The target is a DUF1249 domain-containing protein from Pseudomonadota.

Target sequence: MPVSTIGIWYSRPQLNLSIPLTGAFMSSTPLEQLSDCITLAHRRIQSDYADINPVVGVNRQMRSADIPADAITIDCLKTDKRLLLILHDQQPDEVRYQFGYRTEDPGPTFESIDLSALTETVLIDWIVGYFQSGRSS

Starting minibinder: SRKRRKMIKIIEAMLKEFEELVKNYDGDAKKFKKEFEKIARKYIKKIKKIDPELAEYLENLVDKLLKEGSLAKVPLFEISLENILKELRQ

Predicted starting complex, target first:
């Protein structure tokens, strides 16, 4: 781990156990927690909202470029609306999010929410609220 | 230390300029990337005078983020700077 002149640890400032063996018993990663929560929200939306069928994608390809982050996309294929969620290893308790369109490059402006606050109910409200907004045009 | 305090002020100013750039985003991604790179290179040059190893790290991160083409990577760079500030303030 490189150490700067000022003593800053900047390649991995906090050790995260990325070894898969230990995760089987005691903990789940932020990505696993969020993915599980999205799965629950998705099931509830399909049960309660006949006209909404969110499509979820997980993209871990940033890691091959040594960027320690993952993206989750939740898409409405009918309208091309997209909820983009980003998890970064150096801020594991936060989710950066953006409401946009799957057909456009995302802009740089993201909101932030605590992972613990991004519950099934909040996800349902976001997805249903966004996917149903602006349909009159 | 004086070097530590100076570094904190440089990174705080850098983040403030990025915040303003993001607030003013008008949908022109090419223009945004050029301004983002200009801001990053300006402050990394100042950082290099204090901590050349940190400057090299940040320069490599900027290069990787710009190569990939997506503006969704801007918060990733900002997160790295925020973590550095957290470490400096301890």
């Amino acid at each position: 781990m490189p150490v700067s002149t000022i003593g800053i640890w900047y390649s991995r400032p906090q050790l995260n156990l990325s070894i898969p063996l230990t995760g089987a018993f005691m903990s789940s990663t932020p990505l696993e927690q969020l993915s599980d929560c999205i799965t629950l929200a998705h099931r509830r939306i399909q049960s309660d909202y006949a006209d909404i069928n969110p499509v979820v994608g997980v993209n871990r390809q940033m890691r091959s470029a040594d960027i320690p982050a993952d993206a989750i996309t939740i898409d409405c294929l009918k309208t091309d609306k997209r909820l983009l969620l980003i998890l970064h290893d150096q801020q594991p308790d936060e989710v950066r999010y953006q409401f946009g369109y799957r057909t456009e490059d995302p802009g740089p402006t993201f909101e932030s929410i605590d992972l613990s606050a991004l519950t099934e109910t909040v996800l349902i409200d976001w997805i249903v609220g966004y996917f149903q907004s602006g349909r009159s045009s | 230390s004086r070097k530590r305090r100076k570094m904190i002020k440089i990174i705080e100013a850098m983040l403030k300029e990025f915040e303003e750039l993001v607030k003013n985003y008008d949908g022109d991604a090419k223009k945004f990337k050029k301004e983002f790179e200009k801001i990053a290179r300006k402050y990394i040059k100042k950082i290099k005078k204090i901590d050349p190893e940190l400057a090299e790290y940040l320069e490599n991160l900027v290069d990787k983020l710009l190569k990939e083409g997506s503006l969704a990577k801007v918060p990733l760079f900002e997160i790295s700077l925020e973590n550095i500030l957290k470490e400096l303030r301890q």

All structures and outcomes here are computer predictions of binding, not measurements.

The first variant makes two replacements in the binder, Tyr57Met in helix 3 and Val74Leu in helix 4. Tyr57 has no lasting contact with the target, while Val74 rests against target Pro108. The variant scores about level with the starting design, so neither replacement is kept. Met57 finds no partner and Leu74 loses hold of Pro108. Binder Pro75 now meets that proline, which may compensate, although binder Leu76 also leaves target Ala69.

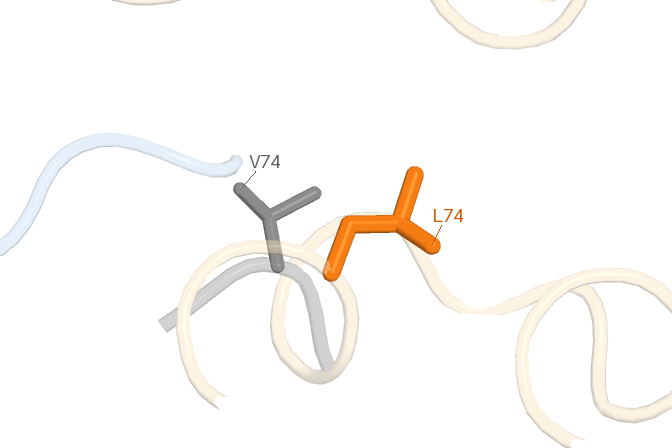
Val74Leu, with the old binder overlaid on the new pose; old side chains are gray, new ones orange and target residues blue, though none is near enough to appear here. These views use one predicted model apiece and draw its polar contacts as dashes; the discussion ignores those that don't recur across predictions.

Next come Phe32Leu, Leu54Tyr and Asn83Leu. Phe32 in helix 2 lies against target Pro108, Leu54 in helix 3 has no regular target partner, and Asn83 in helix 4 meets target Gln90. The combination is predicted to be damaging. The model cannot place this binder reliably, so there are no new contacts to interpret. Losing either the aromatic ring or the polar amide could be responsible.

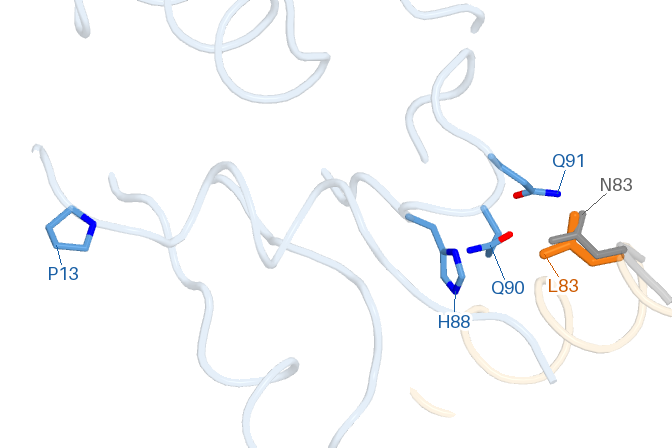
Asn83Leu, shown with target Pro13, His88, Gln90 and Gln91.

Tyr25Leu, Pro75Thr and Glu82Val are also tried on the starting design. The loop residue Tyr25 covers target Gly107 and Pro108. In helix 4, Pro75 sits against target Phe110, and Glu82 forms a hydrogen bond to target Gln91 and a salt bridge to Arg96. The modelled interaction gets weaker, and no dependable pose emerges. Nonpolar packing and a charge pair are altered together, so their costs cannot be separated.

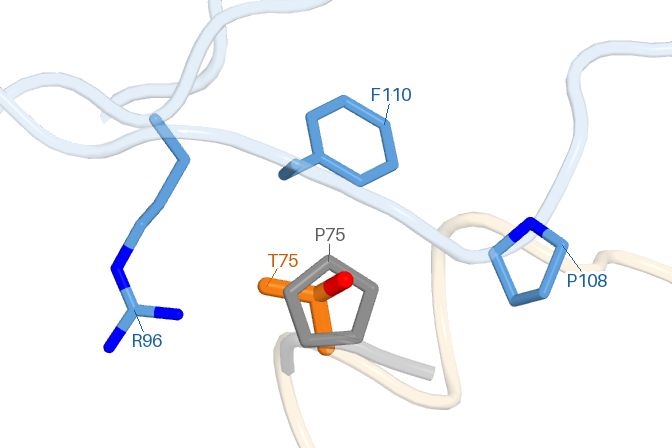
Pro75Thr overlaid on the earlier pose, with target Arg96, Pro108 and Phe110.

Glu53Gln and Lys64Tyr each remove a charge from helix 3. Glu53 makes no consistent target contact, whereas Lys64 forms a salt bridge with target Asp66. This variant scores below the starting design, and its position on the target is uncertain. The lysine is the likelier loss, since tyrosine cannot offer the aspartate a positive charge.

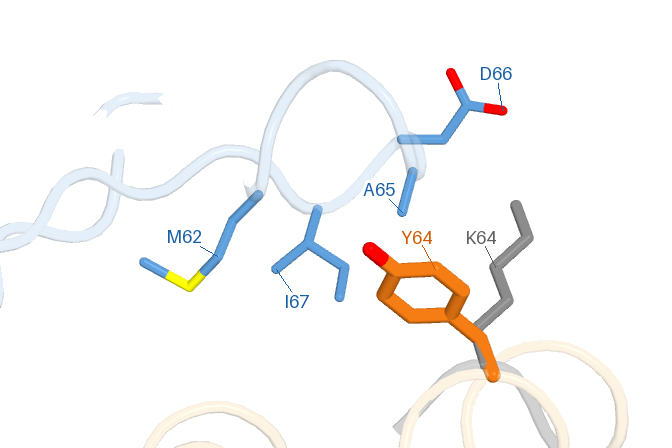
Lys64Tyr overlaid on the earlier pose, with target Met62, Ala65, Asp66 and Ile67.

Another variant pairs Lys3Glu in helix 1 with Ser80Thr in helix 4. Lys3 does not engage the target, and Ser80 only grazes target Gln90. The pair is predicted to be advantageous, giving a new best design so far. Glu3 remains unengaged, Thr80 brushes target His88 as well as Gln90, and binder Lys64 gains contact with target Ala65. Threonine's extra methyl may improve the fit, but the charge reversal could also contribute.

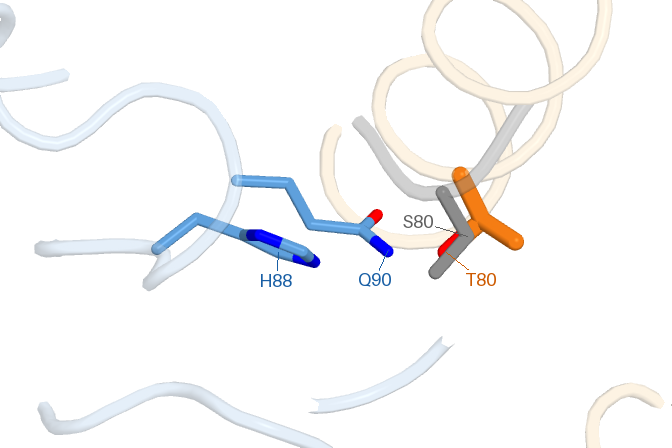
Ser80Thr beside target His88 and Gln90.

On that background, Asn83Ser shortens the binder side chain lying against target Gln90. It scores below the best design so far. Serine still reaches Gln90, so the contacts do not explain the drop; perhaps the longer amide fits this polar spot better than a hydroxyl.

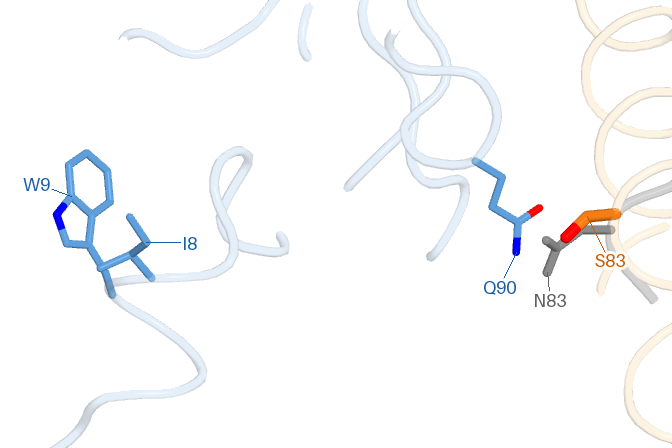
Asn83Ser, with target Ile8, Trp9 and Gln90.

Lys64Leu is tried alone. By now the binder's lysine lies against target Ala65 and hydrogen-bonds to its backbone, besides pairing with Asp66. The modelled interaction gets much weaker, and the binder has no trustworthy placement. Leucine keeps a hydrocarbon surface but has neither a charge nor a side-chain hydrogen-bond donor, which suggests that lysine's polar tip is what matters here.

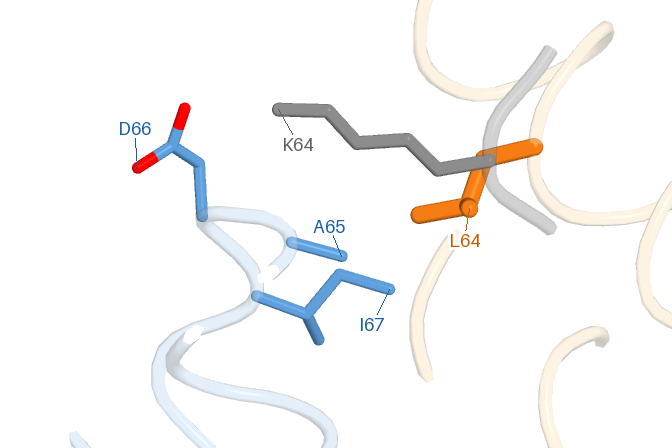
Lys64Leu, with target Ala65, Asp66 and Ile67.

Ala72Gln and Asn83Gln lengthen two side chains of helix 4. Ala72 sits against target Pro106 and Phe110, and Asn83 against target Gln90. Together they are predicted to be damaging. Gln72 keeps alanine's partners, while Gln83 only skims target Trp9 and Gln90. A polar amide may suit the nonpolar rings around position 72 poorly, or the added length at 83 may spoil that fit.

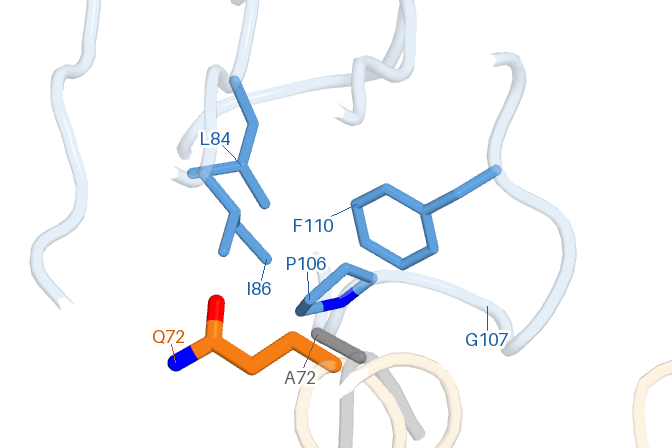
Ala72Gln among target Leu84, Ile86, Pro106 and Phe110.

Leu76Met changes a helix 4 residue that touches target Ala69 and His88. The replacement is predicted to be tolerated, but brings no clear gain and is not carried forward. Methionine keeps those partners and also reaches target Ile67 and Ile86, while binder Lys73 picks up Ile67. Either hydrophobic side chain seems to serve, and touching more residues need not improve the prediction.

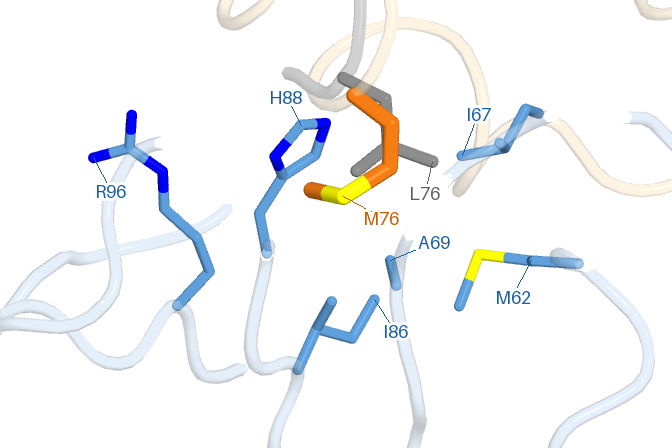
Leu76Met, with target Met62, Ile67, Ala69, Ile86 and His88.

Leu71Gly removes a side chain at the start of helix 4, where leucine lies on target Gly107 and Pro108. The variant scores far above the best design so far and takes its place. The binder shifts, and Gly71 forms a backbone-to-backbone hydrogen bond with target Pro106. Binder Lys64 moves its packing from target Ala65 to Asp66, while binder Ala72 and Lys73 let go of target Pro106 and Met62, respectively. The leucine probably held the two main chains apart, even though its own contacts looked useful.

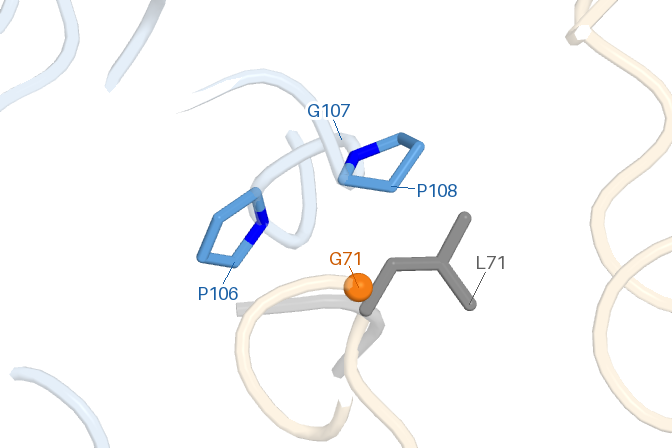
Leu71Gly next to target Pro106, Gly107 and Pro108.

With Gly71 in place, Ile79Val and Asn83Thr are tried in helix 4. Ile79 nestles among target His88, Gln90, Gln91 and Arg96, and Asn83 adjoins Gln90. The pair is predicted to be strongly damaging. Val79 no longer reaches Arg96, and Thr83 makes only glancing contact with Gln90 and Gln91. Both appear to loosen the same patch, so neither can take the blame alone.

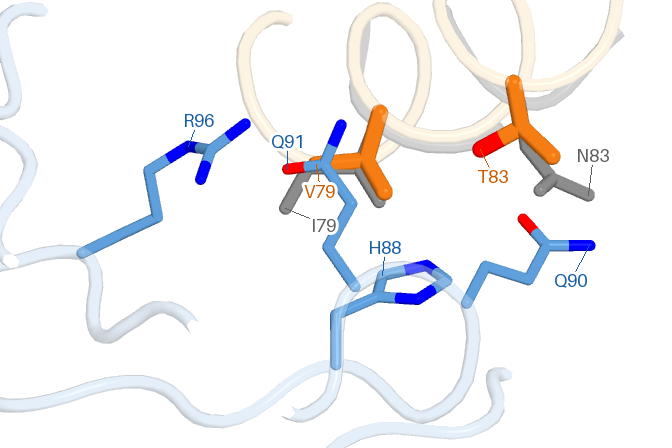
Ile79Val and Asn83Thr, with target His88, Gln90, Gln91 and Arg96.

Leu61Phe comes with Ser70Gly. Leu61 in helix 3 just brushes target Ile67, and the loop residue Ser70 contacts target Trp9 and Pro106. The result is a much weaker modelled interaction. In a shifted pose, Phe61 presses on target Ile67 and Pro68, but Gly70 loses serine's contacts and binder Leu76 parts from target Met62. The larger ring may push the binder out of position, or glycine may leave the loop too flexible.

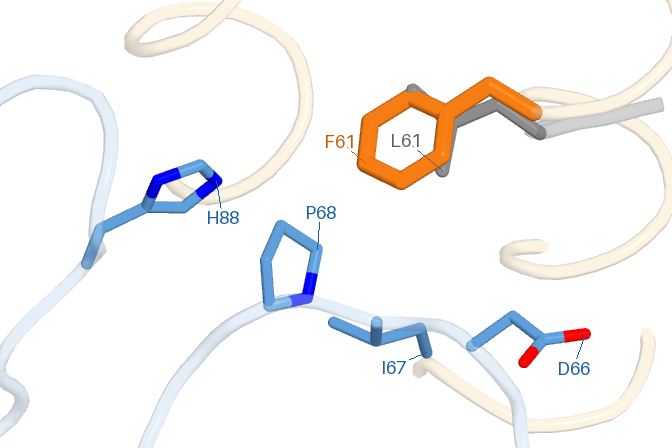
Leu61Phe, with target Asp66, Ile67, Pro68 and His88.

Arg4Asp reverses a charge in helix 1, where the arginine has no stable contact with the target. This variant scores far below the best design so far. The aspartate has no partner either, so the contacts leave the result unexplained. An effect on the helix itself or on longer-range electrostatics is possible.

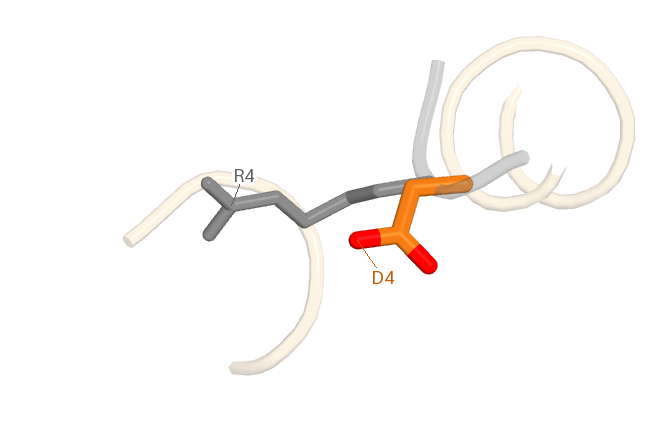
Arg4Asp, with no target residue near enough to be drawn.

Leu61Lys, Ser70Asn and Asn83Met are combined next. Leu61 lightly touches target Ile67, Ser70 meets target Trp9 and Pro106, and Asn83 meets target Gln90. The set is predicted to be severely damaging, and the model settles on no reliable arrangement. A charge beside the target's isoleucine, a bulkier loop residue and the lost amide at 83 are all plausible causes.

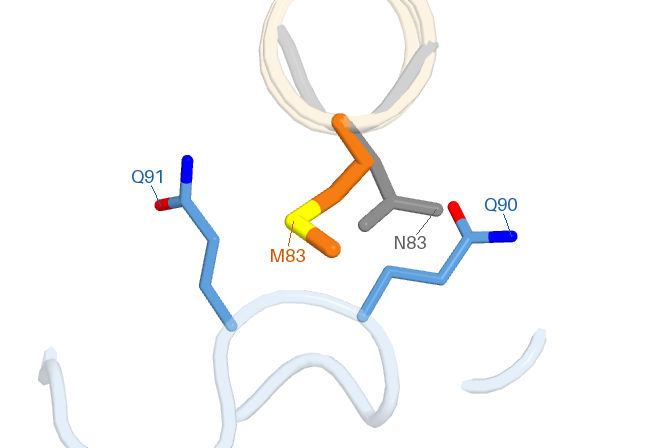
Asn83Met overlaid on the earlier pose, with target Gln90 and Gln91.

Ala72Phe and Ile79Val enlarge one helix 4 side chain and trim another. Ala72 touches target Phe110, and Ile79 spans target His88, Gln90, Gln91 and Arg96. The modelled interaction gets far weaker. Phe72 reaches target Met62, Leu84, Ile86 and Pro106 as well as Phe110, but binder Leu76 loses Met62 and Ile67, as though crowded out. Val79 again falls short of Arg96. Both variants containing this valine fare very poorly, which casts suspicion on it without isolating its effect.

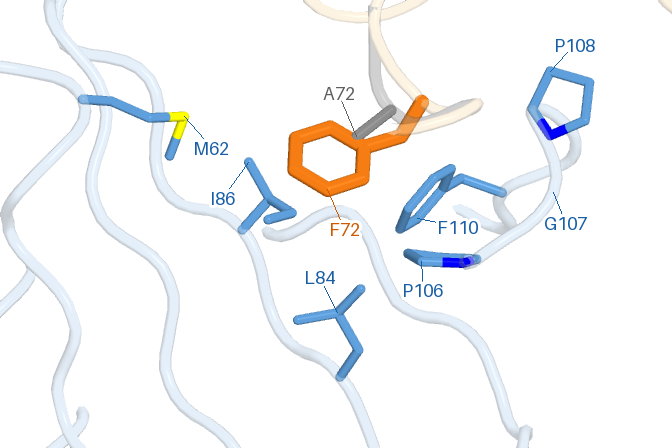
Ala72Phe among target Met62, Leu84, Ile86, Pro106 and Phe110.

Gly71Pro, Ala72Met and Thr80Gly all fall in helix 4. Gly71 holds the backbone hydrogen bond to target Pro106, Ala72 rests on target Phe110, and Thr80 by now hydrogen-bonds to target Gln90. The variant scores below the best design so far. The binder moves: Pro71 lies on target Gly107 and Pro108, Met72 reaches the same residues that Phe72 did, and Gly80 scarcely meets Gln90. Neighbouring contacts rearrange too, with target Ile67, for example, exchanging binder Leu65 for Lys73. Proline has no backbone NH and glycine no hydroxyl, so the lost hydrogen bonds may outweigh the added hydrophobic contact.

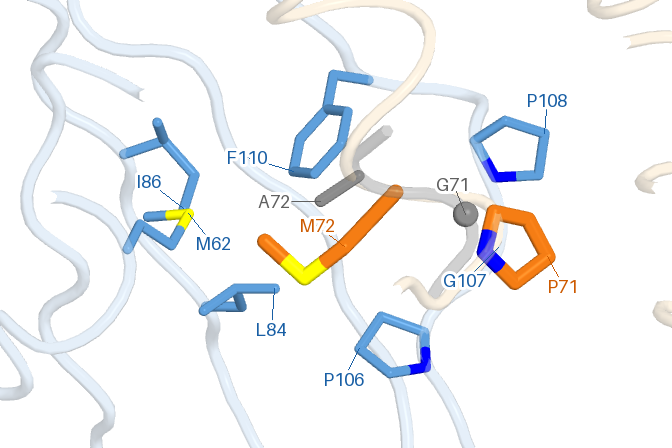
Ala72Met and Gly71Pro, with the old binder overlaid on the new pose, near target Met62, Leu84, Ile86, Pro106, Pro108 and Phe110.

Another variant combines Arg4Asp, Lys64Arg and Glu87Gln. Neither Arg4 in helix 1 nor Glu87 in helix 4 has a settled target contact, while Lys64 lies against target Asp66 and forms a salt bridge with it. The modelled interaction gets stronger, and all three are carried forward. Asp4 now forms a salt bridge with target Arg12. Arg64 hydrogen-bonds to the backbone of target Ala65 and Asp66 and lies along Asp66 and Ile67. Gln87 meets target Leu15 and Asn16, with a hydrogen bond to the latter's backbone.

Unchanged binder residues join in: Asp51 pairs with target Arg12, Tyr57 meets target Leu17, and Ile84 meets target Leu15. Engaging this loop near the target's N terminus plausibly explains some of the gain. Arg4Asp alone is predicted to be very damaging, so either its effect depends on its companions or they more than cover its cost.

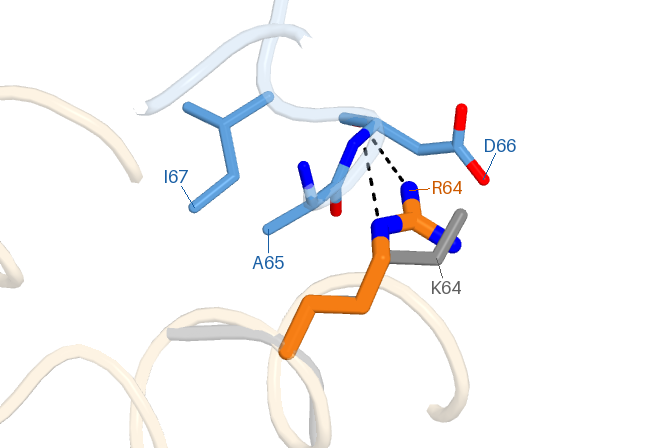
Lys64Arg, with the old binder overlaid on the new pose, beside target Ala65, Asp66 and Ile67.

Ala29Met and Glu68Ile are then made on that design. Ala29 in helix 2 has no persistent target contact, and the loop residue Glu68 lies against target Ala65 and Ile67. The pair is predicted to be advantageous and is kept. Met29 grazes target Pro106 and Gly107, and Ile68 rests on Ile67 alone. Isoleucine may suit that hydrophobic neighbour better, and it removes a negative charge from the vicinity of target Asp66, but the methionine may share the credit.

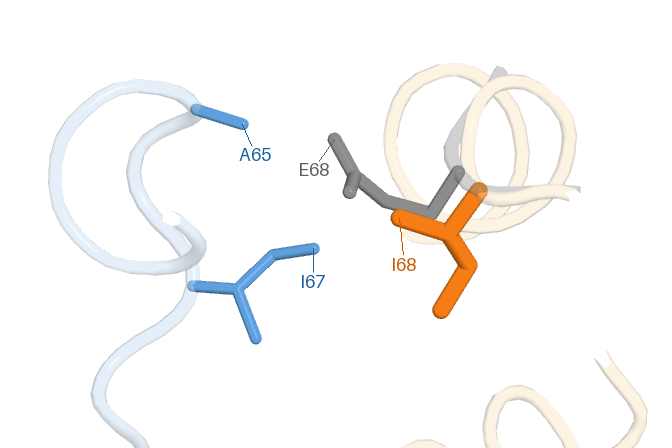
Glu68Ile, with target Ala65 and Ile67.

This is the best design overall, carrying Lys3Glu, Arg4Asp, Ala29Met, Lys64Arg, Glu68Ile, Leu71Gly, Ser80Thr and Glu87Gln. It scores far above the starting design, and its interface is predicted with confidence.

Final sequence: SREDRKMIKIIEAMLKEFEELVKNYDGDMKKFKKEFEKIARKYIKKIKKIDPELAEYLENLVDRLLKIGSGAKVPLFEITLENILKQLRQ

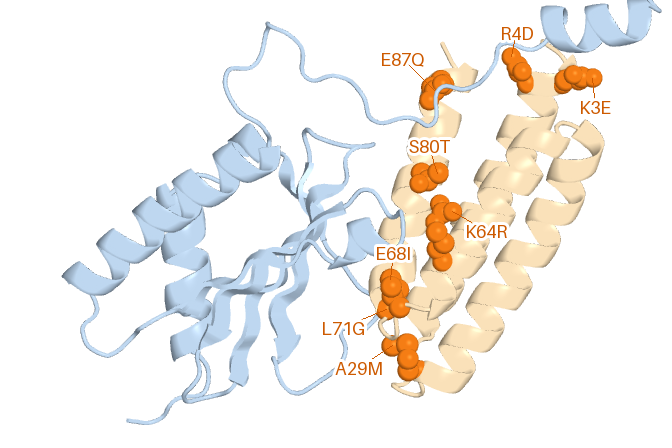
The whole final complex, with the target pale blue, the binder pale orange and side chains that differ from the start as orange spheres.

The predictions favor a binder whose helix 4 carries most of the interface. The clearest gain comes from glycine at binder position 71, whose backbone bonds to target Pro106. Around it, binder Val22, Tyr25, Phe32 and Val74 gather on target Pro108, Ser70 meets Pro106, and Ala72 and Pro75 cover Phe110. Binder position 76 accepts leucine or methionine. Against target His88, Gln90, Gln91 and Arg96, the favored set is isoleucine at 79, hydrogen-bonding threonine at 80, glutamate at 82 for the salt bridge, and asparagine at 83.

Beside target Ala65 and Asp66, the predictions favor a long, positively charged hydrogen-bond donor at binder position 64, with hydrophobic residues at 65 and 68 against target Ile67. The best design also holds the target's loop from Arg12 to Leu17, using aspartates at 4 and 51, glutamine at 87, and packing from Leu54, Tyr57, Ile84 and Leu88.

The replacements most clearly to avoid are leucine at 64, serine at 83 and aspartate at 4 introduced by itself. Variants that enlarge Ala72, shorten Ile79, or otherwise replace Leu61, Ser70 or Asn83 also score lower, though that evidence comes only from combined replacements. Extra hydrophobic contact does not appear to pay when it comes with the loss of existing hydrogen bonds or packing.